The target, an Imm8 family immunity protein from an unclassified Bartonella: MPKKYTKLISKQLEIKGFHCSDIDNIEKWKPLDNCVFYSLDMYIGYRGEDGSDIYSVMIATREGIAQLKHNNLNRPYKIILIEKYSWQKVKDIIQNILSNAKQIISQIDAQLYLCQYFSWEYEGMINR

The starting nanobody: QVQLVESGGGLVQPGGSLRLSCAASGFSVSDSELSWVRQAPGEGFEWVSSINSDATVEDGDSAKGRFTTSRDDAKNTLYLQMSNLQPEDTGVYYCATTENILGAIIFQSWGQGTQVTVSS

Here is the predicted structure of the unmutated complex.
């Protein structure tokens, strides 16, 4: 086999932006205490390319998740439970998840990997 | 595709016992960390226990001394044996796949839950 056909070509996942509907300017937000619970939207695409899909995950502390008084989540629970909240800790965890992606050759490979950790914006609209 | 299906809930009198099951498909239970989590009416989620891929069990405060978590790899099923149940144990019980990343617990997939009601 020619050398060029045996090499795996992979792309690096990249976060293009963050958004939280309930908290303005989530990247600079500082809670008054460690009671934290919010849904984080992430725009994820590839390094060096335009475009992204929206993925979401619930960010919570133990104190914050105890504040959820009824089962009002409408989709599979993807939760990142952090002992002590900081935005840097949230970013570090998400970056670690993205950096652990191996051999992303196609959009389907990226979706399959990311959906282990996050809810994909089109998940409920996919014909299965 | 990962699926988790809880069963075994029901109505039991205080002091009674129940065994919950979580049937897994799409993965081997021996390759993952699995956790039991519960939610009482009008309350938040409470971690009950976890079992690591090497079968080591960690119990939360509510489980110590009363609940036993176990796994049957051949049946691909997680169990929660509950004893000496009290009204405070009433709630929906979920199993979930979890992962530890940088000291955080990532909850990935959840079952639909099974209702446990402890009432006289």

The site combines a target strand, K78 to I82, with helical residues including K89, D92, I93, N96, I97, Q116 and Y117. The nanobody's CDR3 loop pairs with the strand and reaches across to the helices, while its framework residues F45 and W110 rest on target I65 and I79. Numbering is sequential along each chain, with no antibody scheme.

All structures and binding effects here are computed rather than measured, and may be mistaken. Each variant mutates the template, the best nanobody so far, and is compared with it.

## Variant 1

What follows from I101L and F107P? Binder I101 lies against target N96 and I97, while F107 pairs backbones with I79 and covers I79 and L81.

The variant is a poorer predicted binder. L101 keeps only I97, and P107 loses both L81 and the backbone bond. Proline has no amide hydrogen to donate, which probably weakens the strand pairing.

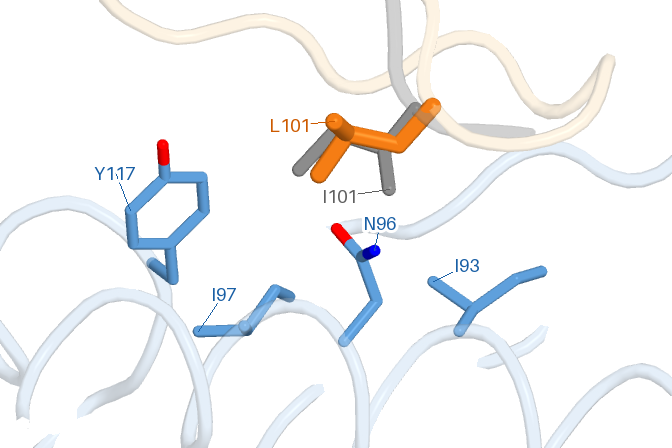
I101L near target N96 and I97, with the old side chain gray, the new one orange and target residues blue. Throughout, dashed lines are the polar contacts of just the one model drawn; a bond that most other predictions lack is treated as absent in the text.

## Variant 2

How do I101Y, L102V, A104I and I106L fare? Binder I101 touches target N96 and I97; L102 touches D92 and I93 and bonds to K89 through its backbone; A104 meets I82 and I93; I106 meets I80.

The set is predicted to be strongly deleterious. Y101 shifts to I93, I104 keeps its partners, and L106 adds I97 and Y117, but V102 has no lasting contact. Losing that helix anchor may outweigh the gains, though no mutation is isolated.

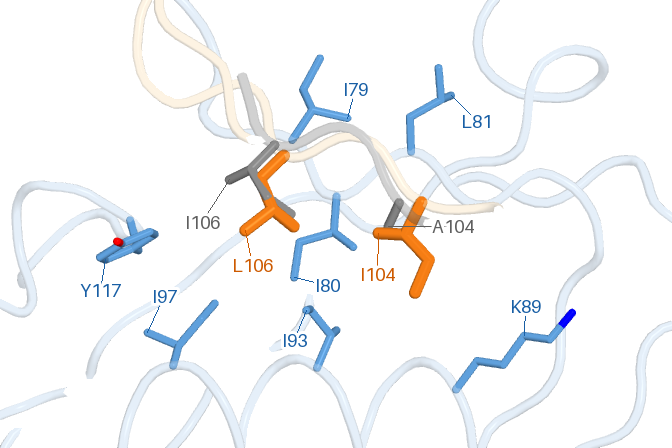
A104I and I106L among target I80, I93, I97 and Y117.

## Variant 3

What about I101T, L102M, I106L and F107L? Binder I101 and L102 line the target helix from K89 to I97, I106 rests on I80, and F107 covers I79 and L81.

This is a poorer predicted binder. T101 trades packing for a hydrogen bond to N96, M102 adds N96, and L106 adds I97 and Y117. L107 keeps I79 but misses L81, so reduced coverage of the strand may contribute.

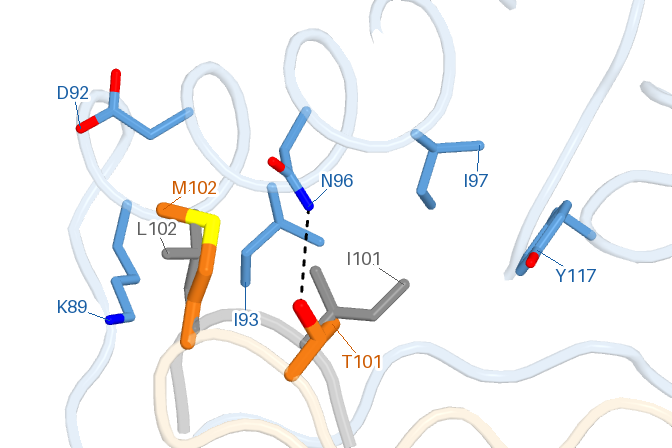
L102M and I101T beside target K89, D92, I93 and N96.

## Variant 4

Do L102I and F107A help or hurt? Binder L102 touches target K89, D92 and I93, and the F107 ring sits on I79 and L81.

The pair is predicted to be deleterious. I102 exchanges I93 for N96, and A107 retains only its backbone bond to I79. Both changes withdraw hydrophobic packing, a plausible cost that the surviving bonds do not cover.

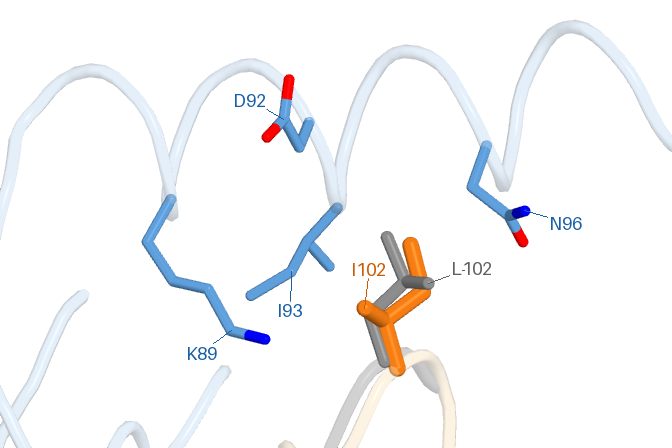
L102I near target D92, I93 and N96.

## Variant 5

What do I101A and I105M do? Binder I101 leans on target N96 and I97, whereas I105 contributes a backbone bond with L81.

They are predicted to be neutral, and the template stays. A101 only grazes I93 and N96, M105 preserves the bond, and binder I106 moves from I80 to I97. Unless the effects cancel, neither original side chain seems essential.

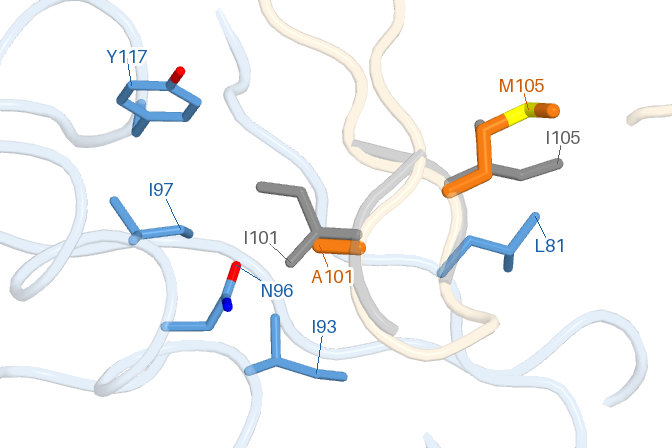
I101A and I105M with target L81, N96 and I97.

## Variant 6

How does the site receive I101F, A104Y, I105W and F107Y? The original residues meet target N96 and I97, I82 and I93, the L81 backbone, and I79 and L81, respectively.

The result is a much poorer predicted binder, with no reliable docking position. Crowding is conceivable, especially where tyrosine replaces the small A104, but there are no trustworthy contacts to test that idea.

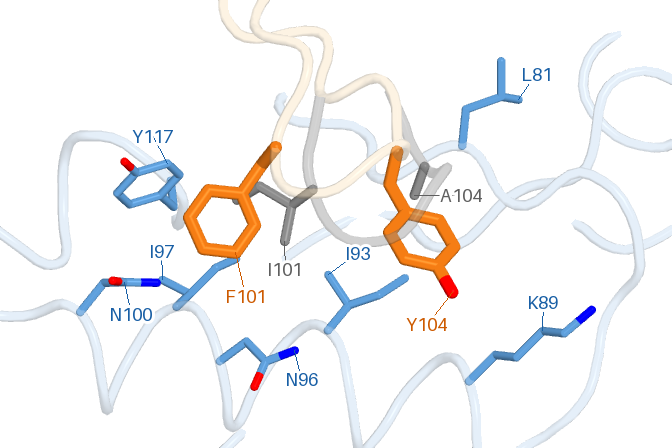
I101F and A104Y near target I93, N96 and I97.

## Variant 7

What comes of L102S and I105P? Binder L102 bonds to target K89 and rests on D92 and I93, while I105 pairs backbones with L81.

The prediction is that they are deleterious. S102 keeps K89 and I93 and hydrogen-bonds to N96, but leaves D92. P105 retains its bond, presumably through its carbonyl, and packs against L81. Serine's small nonpolar surface or proline's rigidity could be responsible.

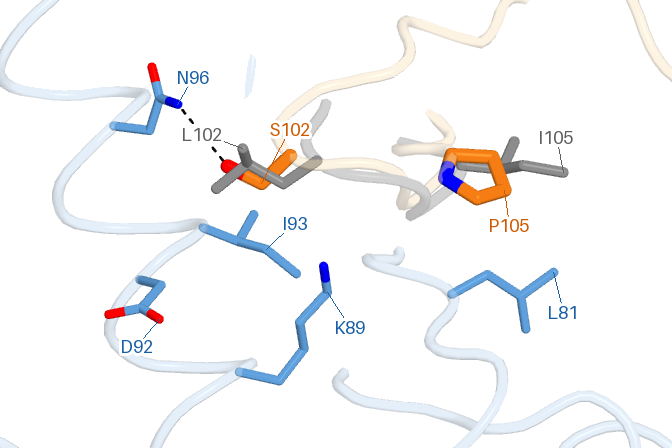
L102S and I105P with target L81, D92, I93 and N96.

## Variant 8

Where do I101W, L102I, I105A and Q108E lead? Binder I101 and L102 contact the target helix from K89 to I97, I105 bonds with L81, and Q108 bonds to K78 and the Q116 backbone.

They give a far poorer predicted binder whose placement is uncertain. Tryptophan adds bulk and glutamate adds charge, but without dependable contacts the cause stays open.

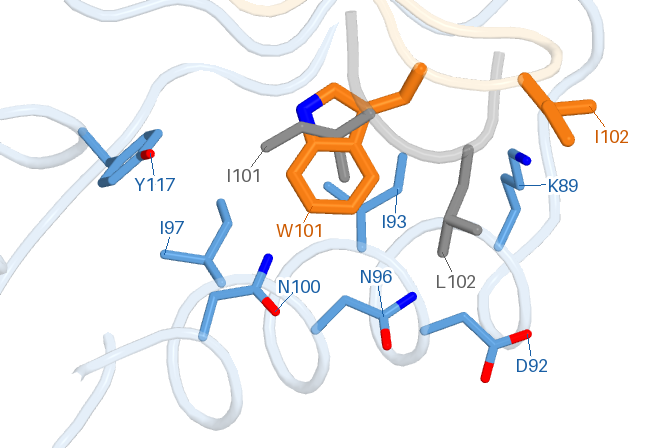
I101W and L102I beside target D92, I93, N96 and I97.

## Variant 9

What is the effect of I105V and I106Y? Binder I105 pairs with the target L81 backbone, and I106 touches I80.

The combination is predicted to be highly deleterious. V105 keeps its bond, while Y106 reaches V57, I80, I97 and Y117 and hydrogen-bonds to the Y117 backbone. Binder Q108, however, loses its bond to K78. The ring may gain its contacts at the expense of the loop's fit along the strand.

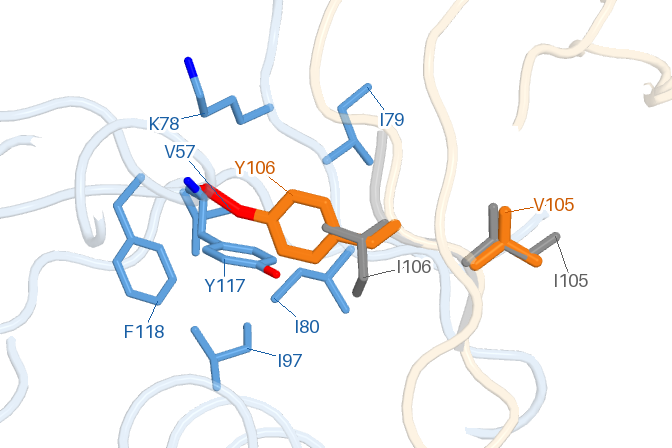
I106Y and I105V near target V57, I80, I97 and Y117.

## Variant 10

And if I105V accompanies F107K? Binder I105 and F107 pair with the target strand at L81 and I79, and the F107 ring covers both.

This variant is a much poorer predicted binder, and the model cannot place it with confidence. A charged lysine would suit that hydrophobic patch badly, although I105V also appears in variant 9 and cannot be cleared.

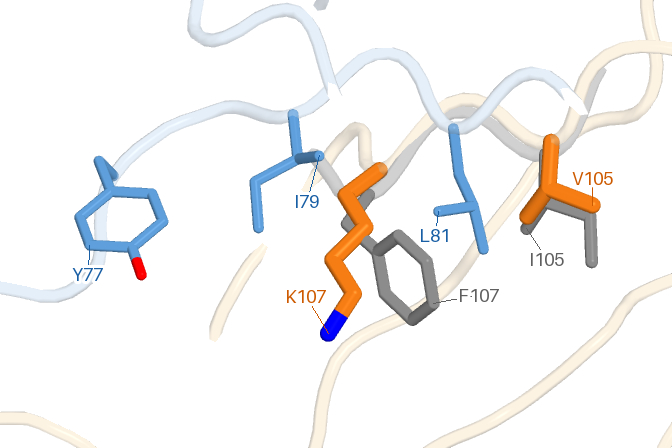
F107K and I105V beside target Y77, I79 and L81.

## Variant 11

How do I101V and F107A compare with the template? Binder I101 contacts target N96 and I97, and F107 contacts I79 and L81.

Together they make a poorer predicted binder. V101 keeps its partners and adds I93, whereas A107 has only the backbone bond. As in variant 4, binder Q108 loses its bond to K78. With packing at 101 preserved, the missing ring is the likelier cause.

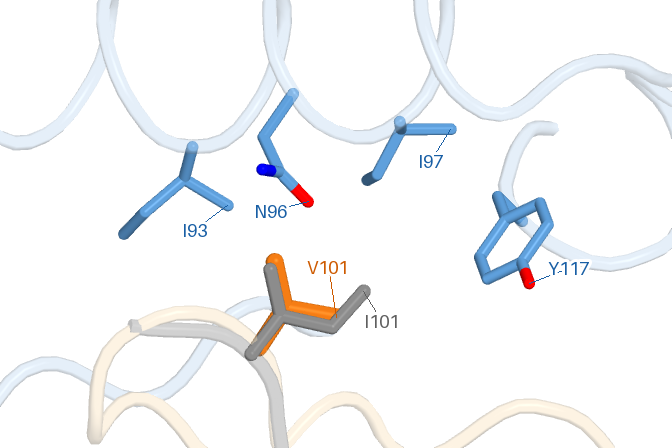
I101V near target I93, N96 and I97.

## Variant 12

What happens with E99Q, N100T, I106V and Q108M? Binder E99 bonds to and rests on target Y117, binder N100 has no persistent contact, I106 touches I80, and Q108 bonds to K78 and the Q116 backbone.

The set is predicted to be beneficial and becomes the template. Q99 and V106 keep the old contacts, and T100 remains unengaged. M108 retains the K78 bond and replaces the bond to Q116 with packing on Q116 and Y117. In the framework, Q39 gains a bond to the target L68 backbone and W47 meets R62. Methionine's flexible, nonpolar chain plausibly suits the Y117 ring, but the credit belongs to the group.

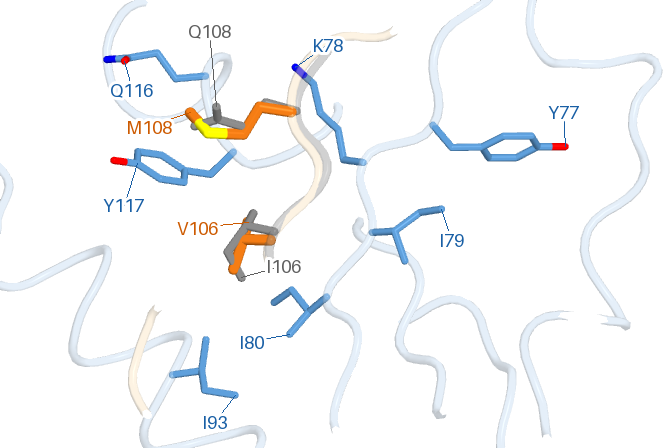
Q108M and I106V with target K78, I80, Q116 and Y117.

## Variant 13

What do Q99Y, V106Y, F107I and M108Q do to this template? Binder Q99 engages target Y117, V106 touches I80, F107 covers I79 and L81, and M108 meets K78, Q116 and Y117.

They are predicted to be severely deleterious, leaving no credible bound arrangement. Tyrosine at 106 and loss of F107 have both accompanied earlier setbacks, but their shares here are unknown.

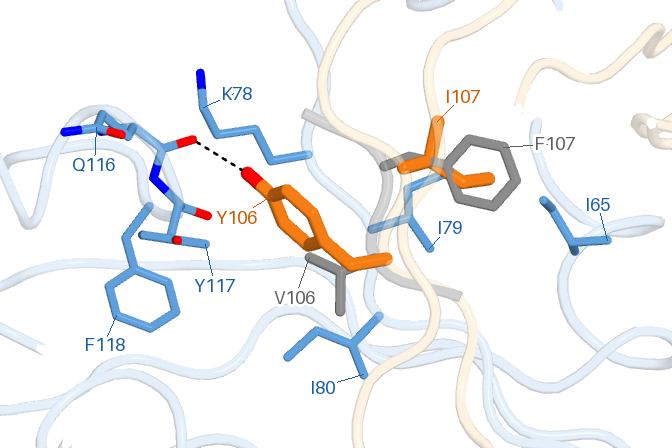
V106Y and F107I near target I79, I80 and Y117.

## Variant 14

What about D31N in CDR1 and T98S in CDR3? Neither binder residue touches the target consistently.

The variant is a better predicted binder, and both mutations carry forward. N31 and S98 also stay out of contact. Binder F45 gains a backbone bond with target I65 but leaves L73, and Q39 loses its bond to L68. An indirect effect of charge or loop shape is possible; the contacts do not explain the gain.

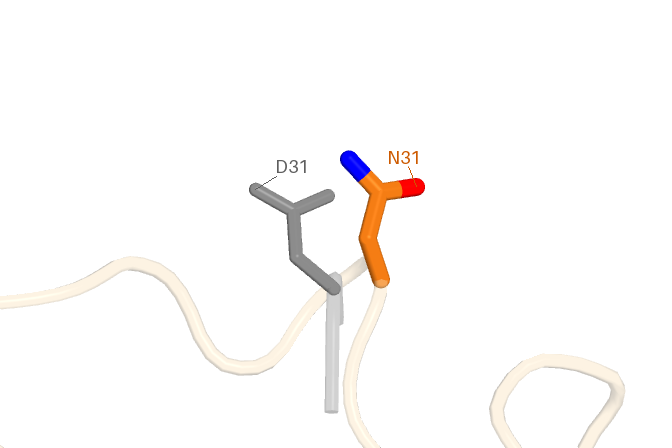
D31N, with no target residue near enough to be drawn.

## Variant 15

How do A104I and F107L fare? Binder A104 sits against target I82 and I93, and F107 against I79 and L81.

This pair is predicted to be deleterious. I104 finds no new partner, L107 misses L81, and binder L102 and M108 lose their backbone bonds to K89 and K78. Extra bulk at 104, reduced coverage at 107, or both may unsettle the loop.

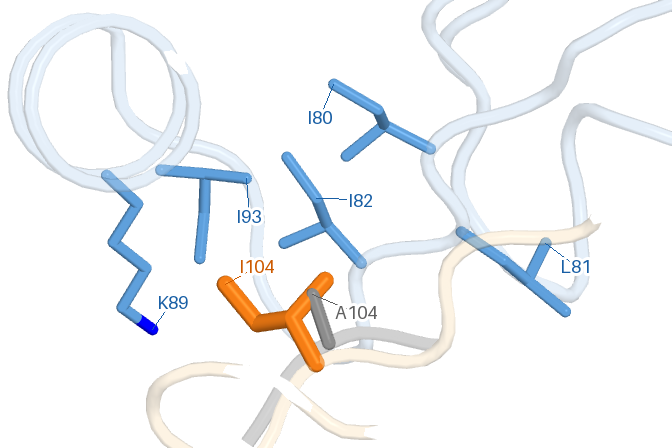
A104I among target I82, K89 and I93.

## What the target wants

The best design is variant 14, a far better predicted binder than the start, with a confidently modelled interface. It carries D31N, T98S, E99Q, N100T, I106V and Q108M.

Its sequence: QVQLVESGGGLVQPGGSLRLSCAASGFSVSNSELSWVRQAPGEGFEWVSSINSDATVEDGDSAKGRFTTSRDDAKNTLYLQMSNLQPEDTGVYYCATSQTILGAIVFMSWGQGTQVTVSS

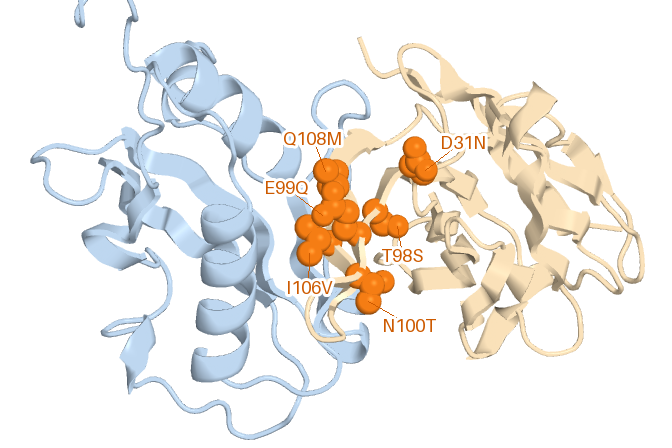
The final complex, target pale blue and binder pale orange, with side chains changed from the start as orange spheres.

The predictions favor a CDR3 that pairs with the target strand, through backbone bonds from binder 105, 107 and 108 to L81, I79 and K78. They favor phenylalanine at 107 over target I79 and L81, leucine at 102 against D92 and I93, and a small alanine at 104 beside I82 and I93. Every variant altering these residues scores as a poorer predicted binder, though always with other mutations present.

Compact valine or isoleucine suits 106 against target I80, and the best design places Q99 and a nonpolar M108 on Y117. Positions 101 and 105 allow some latitude, accepting alanine and methionine together. Binder framework residues G44, F45, W47 and W110 extend the interface over target R62 to H70 and the start of the strand.

The predictions argue against aromatic rings at 101, 104 and 106, against proline, lysine or smaller side chains at 107, and against adding contacts at the expense of the strand pairing.